# Fitting a helical minibinder to a SinR family protein

This site poses a mixed chemical problem. Its strands interleave greasy and aromatic side chains with small polar ones, so a binder must cover the former while leaving the latter with hydrogen-bond partners. The target is an Acinetobacter SinR family protein, possibly a single domain of it.

Target: MTVYSVSYDLNKEGQNYKDVIAEIKKFNGYCKVMDSYWFVCSDTDATGVSERLRKHMDNNDNLLVMETSTNRQGWLNKDVWTWLKQHQASSV

Starting 64-residue binder: MEDFKHLEDSTEDKKAALAIMASQFSQLAQFVANGEGGEQGKRLLKMFEKLFKAMAKIVKEAES

Computed backbone of the complex, before any changes:
């Protein structure tokens, strides 16, 4: 399971904002960092995450999905994973 | 169903998130500088810059 960041900007004012947030909460794990920037956990790749969210968005809306665990330099993997484990609701 | 609710209100958590965002900002800037993504890439970079500045402000206020 891979951690992705999800960043968005909805150019049209509308109800899609709530639908995007509801879809984020359907992922296996999610963390709100701030408005319009979240972490999610998924077994799919970045394209799979993006396609799920774009169902609730228009072509003019901005969506960026970035993997947080693929950097070969390694400096994000350890810190991100430790931080996310500490802040998941329950790691049972 | 176990839900991950939201970032705790600790300064350390906010700093960790900012560090992750800083690395992503650098990667996105390199992607755009390499000519990848075209106009969409430039829009995404502008969006992320705003988010990064907002998060940096959140961290700075939490340290006060």
């Amino acid at each position: 399971m891979t951690v992705y960041s999800v960043s968005y900007d909805l150019n049209k004012e509308g109800q899609n904002y709530k639908d995007v947030i509801a879809e984020i909460k359907k992922f296996n794990g999610y963390c709100k960092v701030m408005d319009s920037y979240w972490f999610v956990c998924s077994d799919t790749d970045a394209t799979g995450v993006s396609e799920r969210l774009r169902k609730h968005m228009d072509n003019n809306d901005n969506l960026l999905v970035m993997e947080t665990s693929t950097n070969r330099q390694g400096w994000l993997n350890k810190d991100v994973w430790t931080w996310l484990k500490q802040h998941q609701a329950s790691s049972v | 169903m176990e839900d991950f609710k939201h970032l705790e209100d600790s300064t350390e958590d906010k700093k960790a998130a900012l560090a992750i965002m800083a690395s992503q900002f650098s990667q996105l800037a390199q992607f755009v500088a390499n000519g990848e993504g075209g106009e969409q890439g430039k829009r995404l970079l502008k969006m992320f810059e705003k988010l990064f500045k907002a998060m940096a402000k959140i961290v700075k206020e939490a340290e006060s």

Every structure and outcome here is computed, and none is measured. The starting design, with an N-terminal loop and two helices at the interface, is the initial running best.

## E2M, A17S, I20T, F48Y

Q: Is this variant predicted to bind more tightly than the running best?

A: No; predicted binding is far weaker, with no reliable pose. In the starting binder, I20 rests on target F39 and F48 on target Y37. Both positions gain hydroxyls, which may be costly to bury, although four simultaneous mutations obscure the cause.

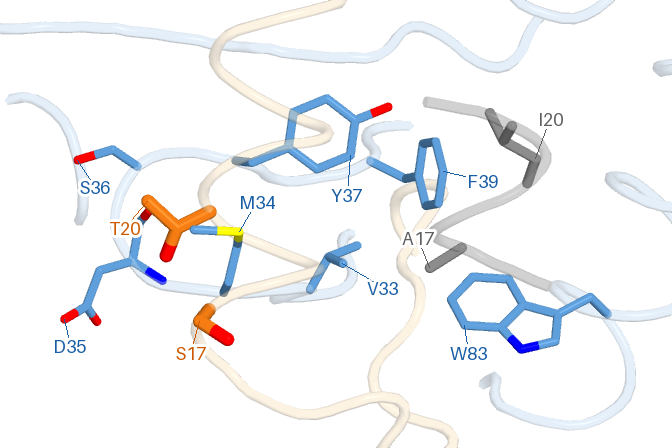
I20T and A17S overlaid on the earlier pose near target V33, Y37 and F39, with old side chains gray, new ones orange and target residues blue. The close-ups each come from a single predicted structure, whose polar contacts are dashed; the text goes by what most predictions agree on, which may be fewer bonds.

## E2N, F4V, D13E, R43L

Q: Pick the word for this variant's predicted binding: stronger or weaker?

A: Weaker, by a wide margin, and the binder cannot be placed confidently. Of these positions, only loop residue F4 has substantial contacts, with target G29, Y30 and Q88. Valine may cover that patch poorly.

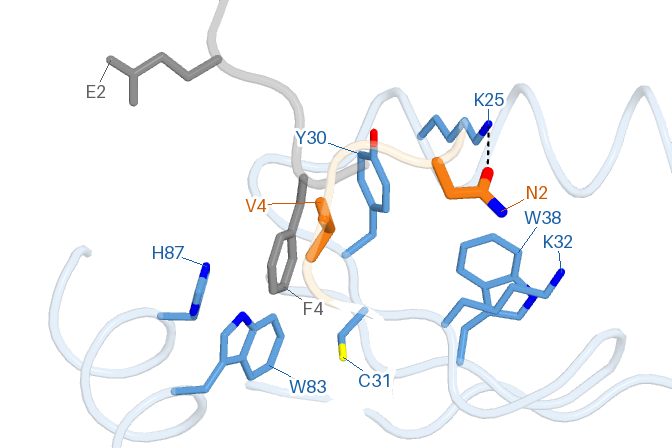
F4V and E2N near target Y30, C31 and K32.

## D3N, E8M, Q24E

Q: Do these mutations give better predicted affinity than the running best has?

A: Yes, better. In the binder's loop, E8 has no lasting contact, whereas M8 settles against target V33, a plausible hydrophobic gain. On helix 1, E24 preserves glutamine's hydrogen bonds to target S5 and Y37 and its contact with target M66. N3 gives up a faint touch on target Y30. Credit cannot be divided, and all three carry forward in the new running best.

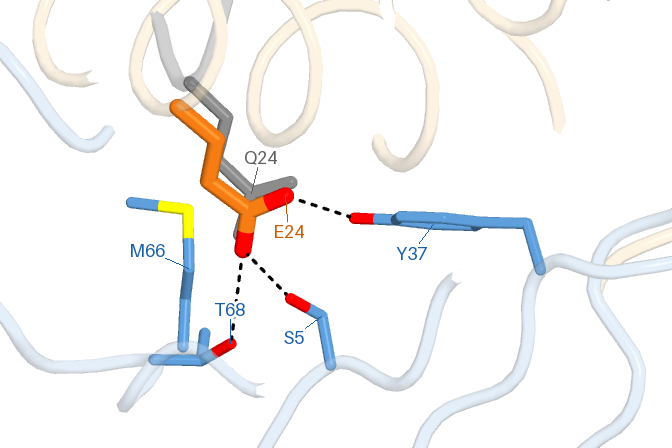
Q24E with target S5, Y37, M66 and T68.

## E2R, L7G, A17I, M21L

Q: If you don't mind my asking, do these reduce the binder's modelled hold?

A: Yes, the modelled hold is reduced. Binder positions 17 and 21 still meet target V33 and Y37, respectively, but the pose moves. On helix 2, F48 leaves target Y37 and M55 leaves target V33. New contacts, from binder L51 to target Y37 and a hydrogen bond from binder R43 to target N62, apparently fail to compensate.

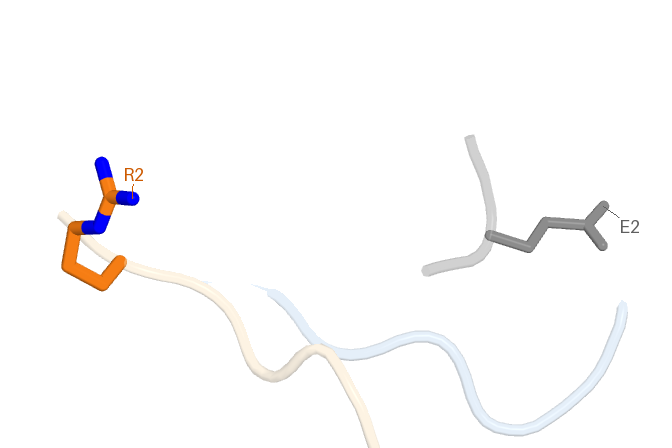
E2R, with the old binder overlaid on the new pose and no target residue close enough to draw.

## E2D, S23V, M55K

Q: If we make these mutations, do we lose predicted affinity?

A: Yes, it falls sharply, and no dependable pose emerges. M55K puts a charge where helix 2 covers target V33 and M34, a likely penalty. S23V also alters a contact with target W75, so either could matter.

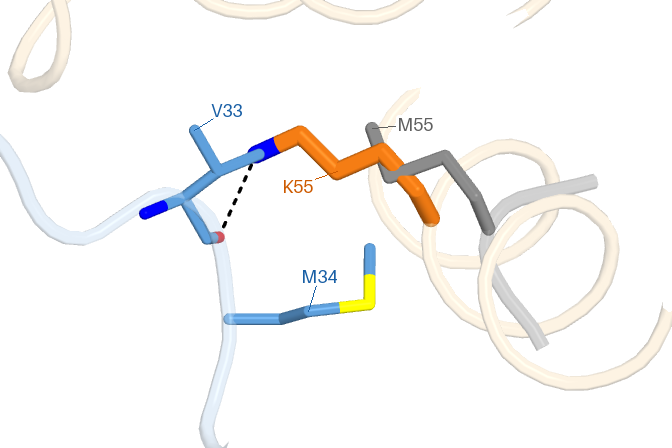
M55K beside target V33 and M34.

## E2R, L7E, A16R, F48M

Q: Does this set leave predicted binding intact?

A: No, it severely impairs it, leaving the pose uncertain. In the running best, F48 spans target S7, Y37 and L64, and methionine lacks its flat ring. A16R also puts a long, charged side chain where alanine meets target V80.

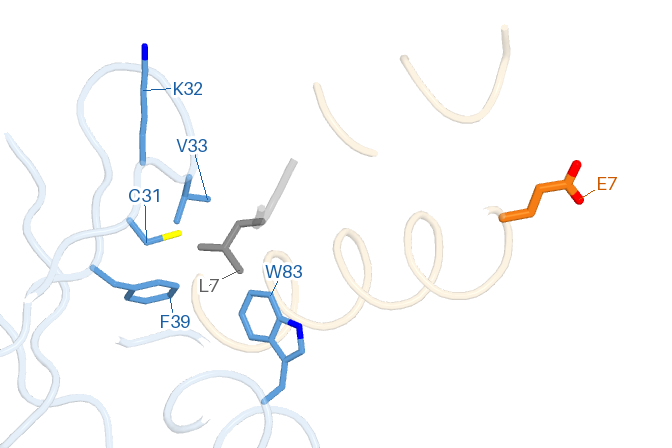
L7E overlaid on the earlier pose near target C31, K32 and V33.

## F4M, L7Q, F48V

Q: Should this variant bind more tightly, according to the model?

A: No; modelled binding is much weaker, without a trustworthy pose. The binder loses two rings, F4 against target Y30 and C31, and F48 against the strands. Valine is probably too short to reach all of F48's partners.

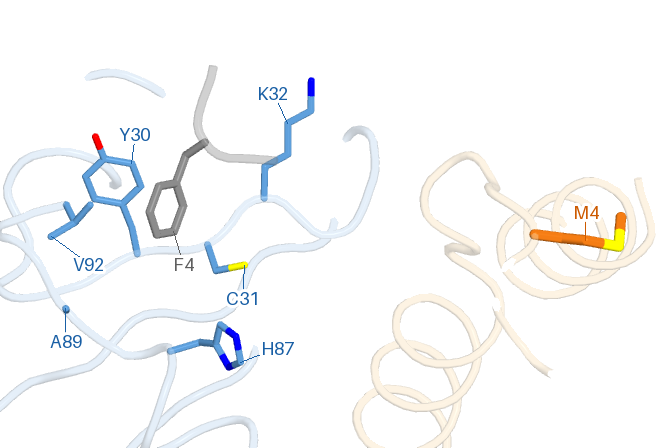
F4M overlaid on the earlier pose near target Y30, C31 and K32.

## M1Y, S23V, L44V

Q: Is predicted binding stronger or weaker here?

A: Much weaker, with no convincing placement. L44V shortens the helix 2 side chain lying on target N62 and L64. S23V, next to target W75, appears in another steep loss. Both introduce valine, whose branching tends to disfavor helices.

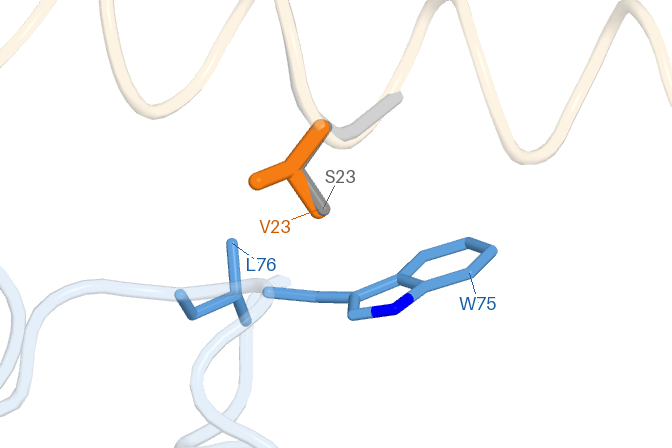
S23V overlaid on the earlier pose beside target W75 and L76.

## L7F, A16G, I20L, R43T

Q: Does computed affinity improve with these mutations?

A: No, it is far poorer, and the pose is unresolved. A16G removes the methyl touching target V80 and may loosen helix 1. I20L keeps the greasy character but changes the shape presented to target F39 and V80.

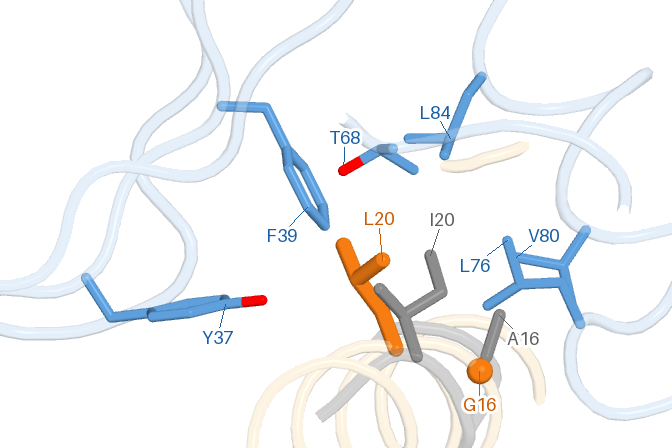
I20L and A16G overlaid on the earlier pose near target F39, L76 and V80.

## L7M, A17I, S26D, F48A

Q: May I ask whether these loosen the predicted hold?

A: Yes, greatly, and no pose is credible. F48A strips away the ring covering target S7, Y37 and L64. Every variant replacing F48 has fared very badly, which suggests a specific fit, though each carries other mutations.

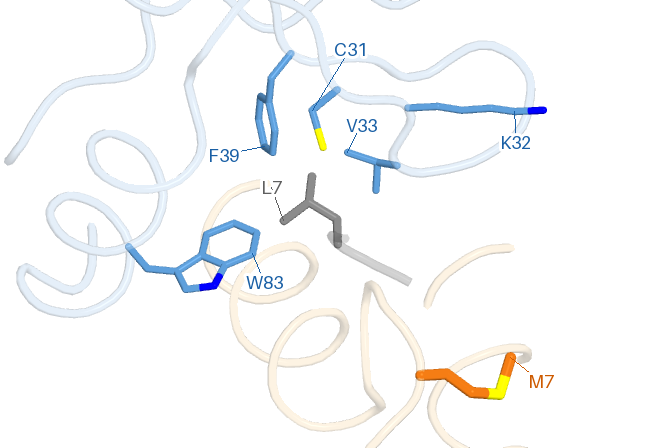
L7M overlaid on the earlier pose near target C31, K32 and V33.

## M21V, E24D, L51A

Q: Do we lose modelled affinity by making these?

A: Yes, it drops steeply, with no reliable docking. All three shorten binder side chains. Aspartate may not reach target S5 and Y37 as E24 does, and valine may lose M21's contact with that tyrosine. L51 only grazes the target beforehand.

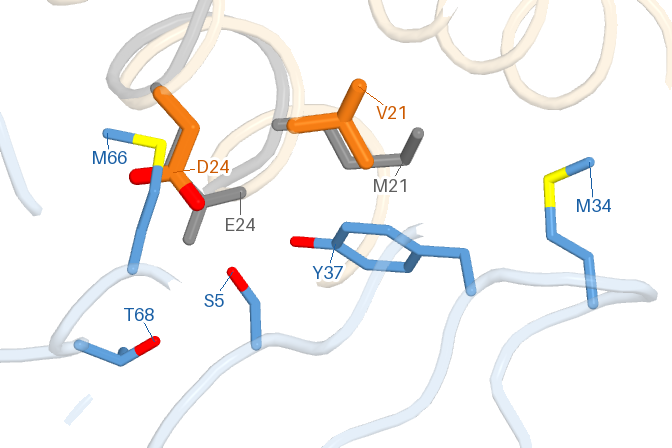
E24D and M21V overlaid on the earlier pose near target S5, Y37 and M66.

## F4L, A16V, A17S

Q: Does predicted binding survive these mutations?

A: No, it is badly impaired, and the binder's placement is doubtful. F4L removes the ring by target Y30 and C31, A16V adds bulk by target V80, and A17S puts a hydroxyl against greasy target V33. This variant alone cannot separate them.

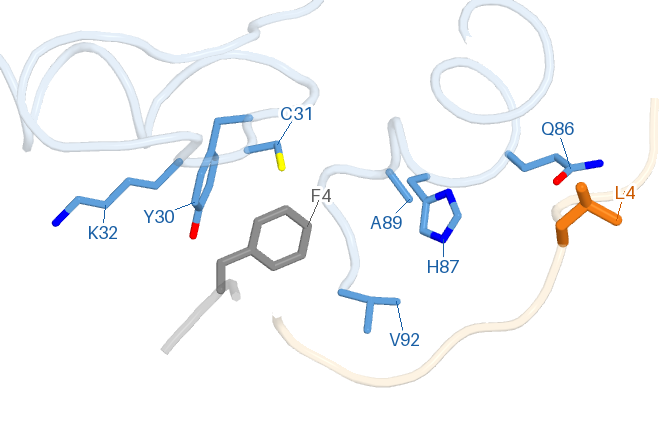
F4L overlaid on the earlier pose near target Y30, C31 and K32.

## A16L, I20V, R43S

Q: Is this variant expected to bind more tightly than the running best?

A: No, predicted binding is essentially unchanged. Binder position 16 trades target V80 for W75, while V20 keeps target F39 but loses V80. S43 hydrogen-bonds to target N62, which arginine only brushes. Gains and losses may cancel, and the running best stands.

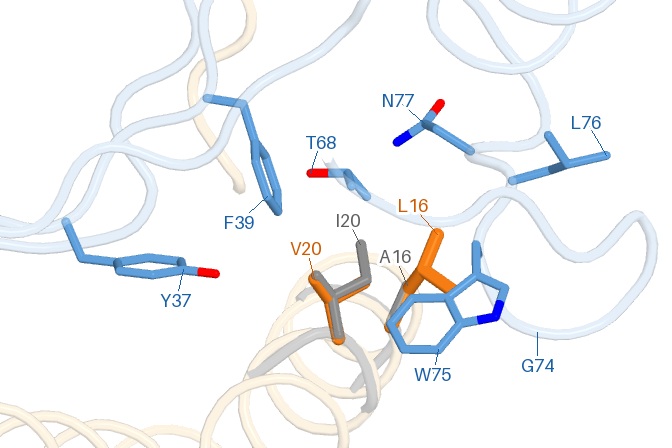
I20V and A16L near target F39, W75 and L76, with the old binder overlaid on the new pose.

## M1L, E2P, F4L, A16V

Q: Which word fits the predicted binding: stronger or weaker?

A: Stronger. Binder V16 leaves alanine's partner, target V80, for target W75 and L76, plausibly a better hydrophobic fit. L4 only skims target G29 and Y30, and positions 1 and 2 make no lasting contact. All four carry forward in the new running best.

F4L and A16V also appear in the large loss with A17S. That casts suspicion on the serine, although M1L and E2P could instead help in ways the contacts do not show.

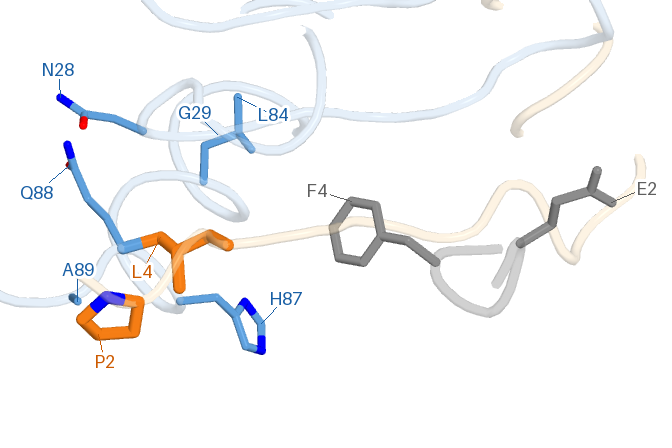
F4L and E2P near target N28, G29 and Q88, with the old binder overlaid on the new pose.

## K5E, H6G, A17V, L44A

Q: Do these mutations improve predicted affinity?

A: No, it is poorer. The pose shifts, binder V17 nestles against target V33 and F39, and binder L51 gains target S7. However, A44 loses leucine's contacts with target N62 and L64, which may outweigh those gains. G6 also drops light contacts with target Y30, C31 and K32.

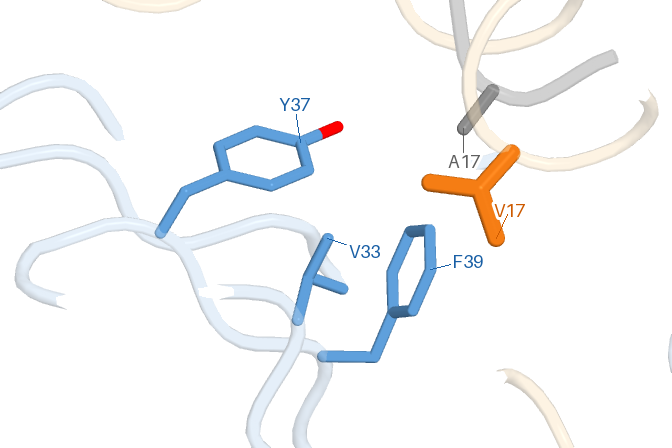
A17V with target V33, Y37 and F39.

## L7W, A17M, M21I, L44F

Q: Forgive the question, but do these reduce the computed hold?

A: Yes, drastically, with no dependable pose. Three positions grow, including L44 against target N62 and L64, while M21I adds branching beside target Y37. Crowding is possible, but no modelled contacts confirm it.

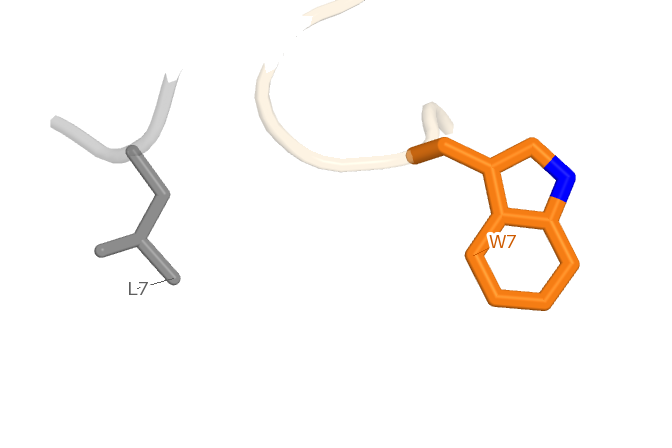
L7W overlaid on the earlier pose, with no target residue close enough to draw.

## What this target wants

The best design overall carries M1L, E2P, D3N, F4L, E8M, A16V and Q24E. It is predicted to bind better than the start, with a confidently modelled interface.

Final binder: LPNLKHLMDSTEDKKVALAIMASEFSQLAQFVANGEGGEQGKRLLKMFEKLFKAMAKIVKEAES

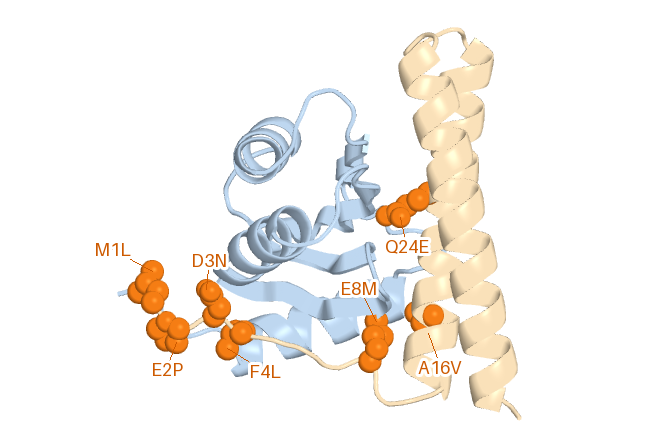
The final complex, with the target pale blue, the binder pale orange and side chains that differ from the start as orange spheres.

The predictions favor broad hydrophobic coverage. On the binder's helix 2, that means leucine at 44 against target N62 and L64, phenylalanine at 48 over target S7, Y37 and L64, and methionine at 55 on target V33 and M34. Binder M47, never mutated, lies across target S7, Y8, D9 and N62.

On helix 1, they favor valine at 16 against target W75 and L76, a branched hydrophobe at 20 on target F39, and methionine at 21 on target Y37. Position 24 suits glutamate or glutamine, both long enough to hydrogen-bond with target S5 and Y37, while binder Q27 rests on target M66. In the loop, binder M8 covers target C31 and V33, and position 4 need not be aromatic.

The predictions discourage replacing binder M21, L44 or F48, shortening position 24, placing valine at 23, and putting charges or hydroxyls against the greasy patches. Because the mutations come in groups, each of these preferences remains an inference.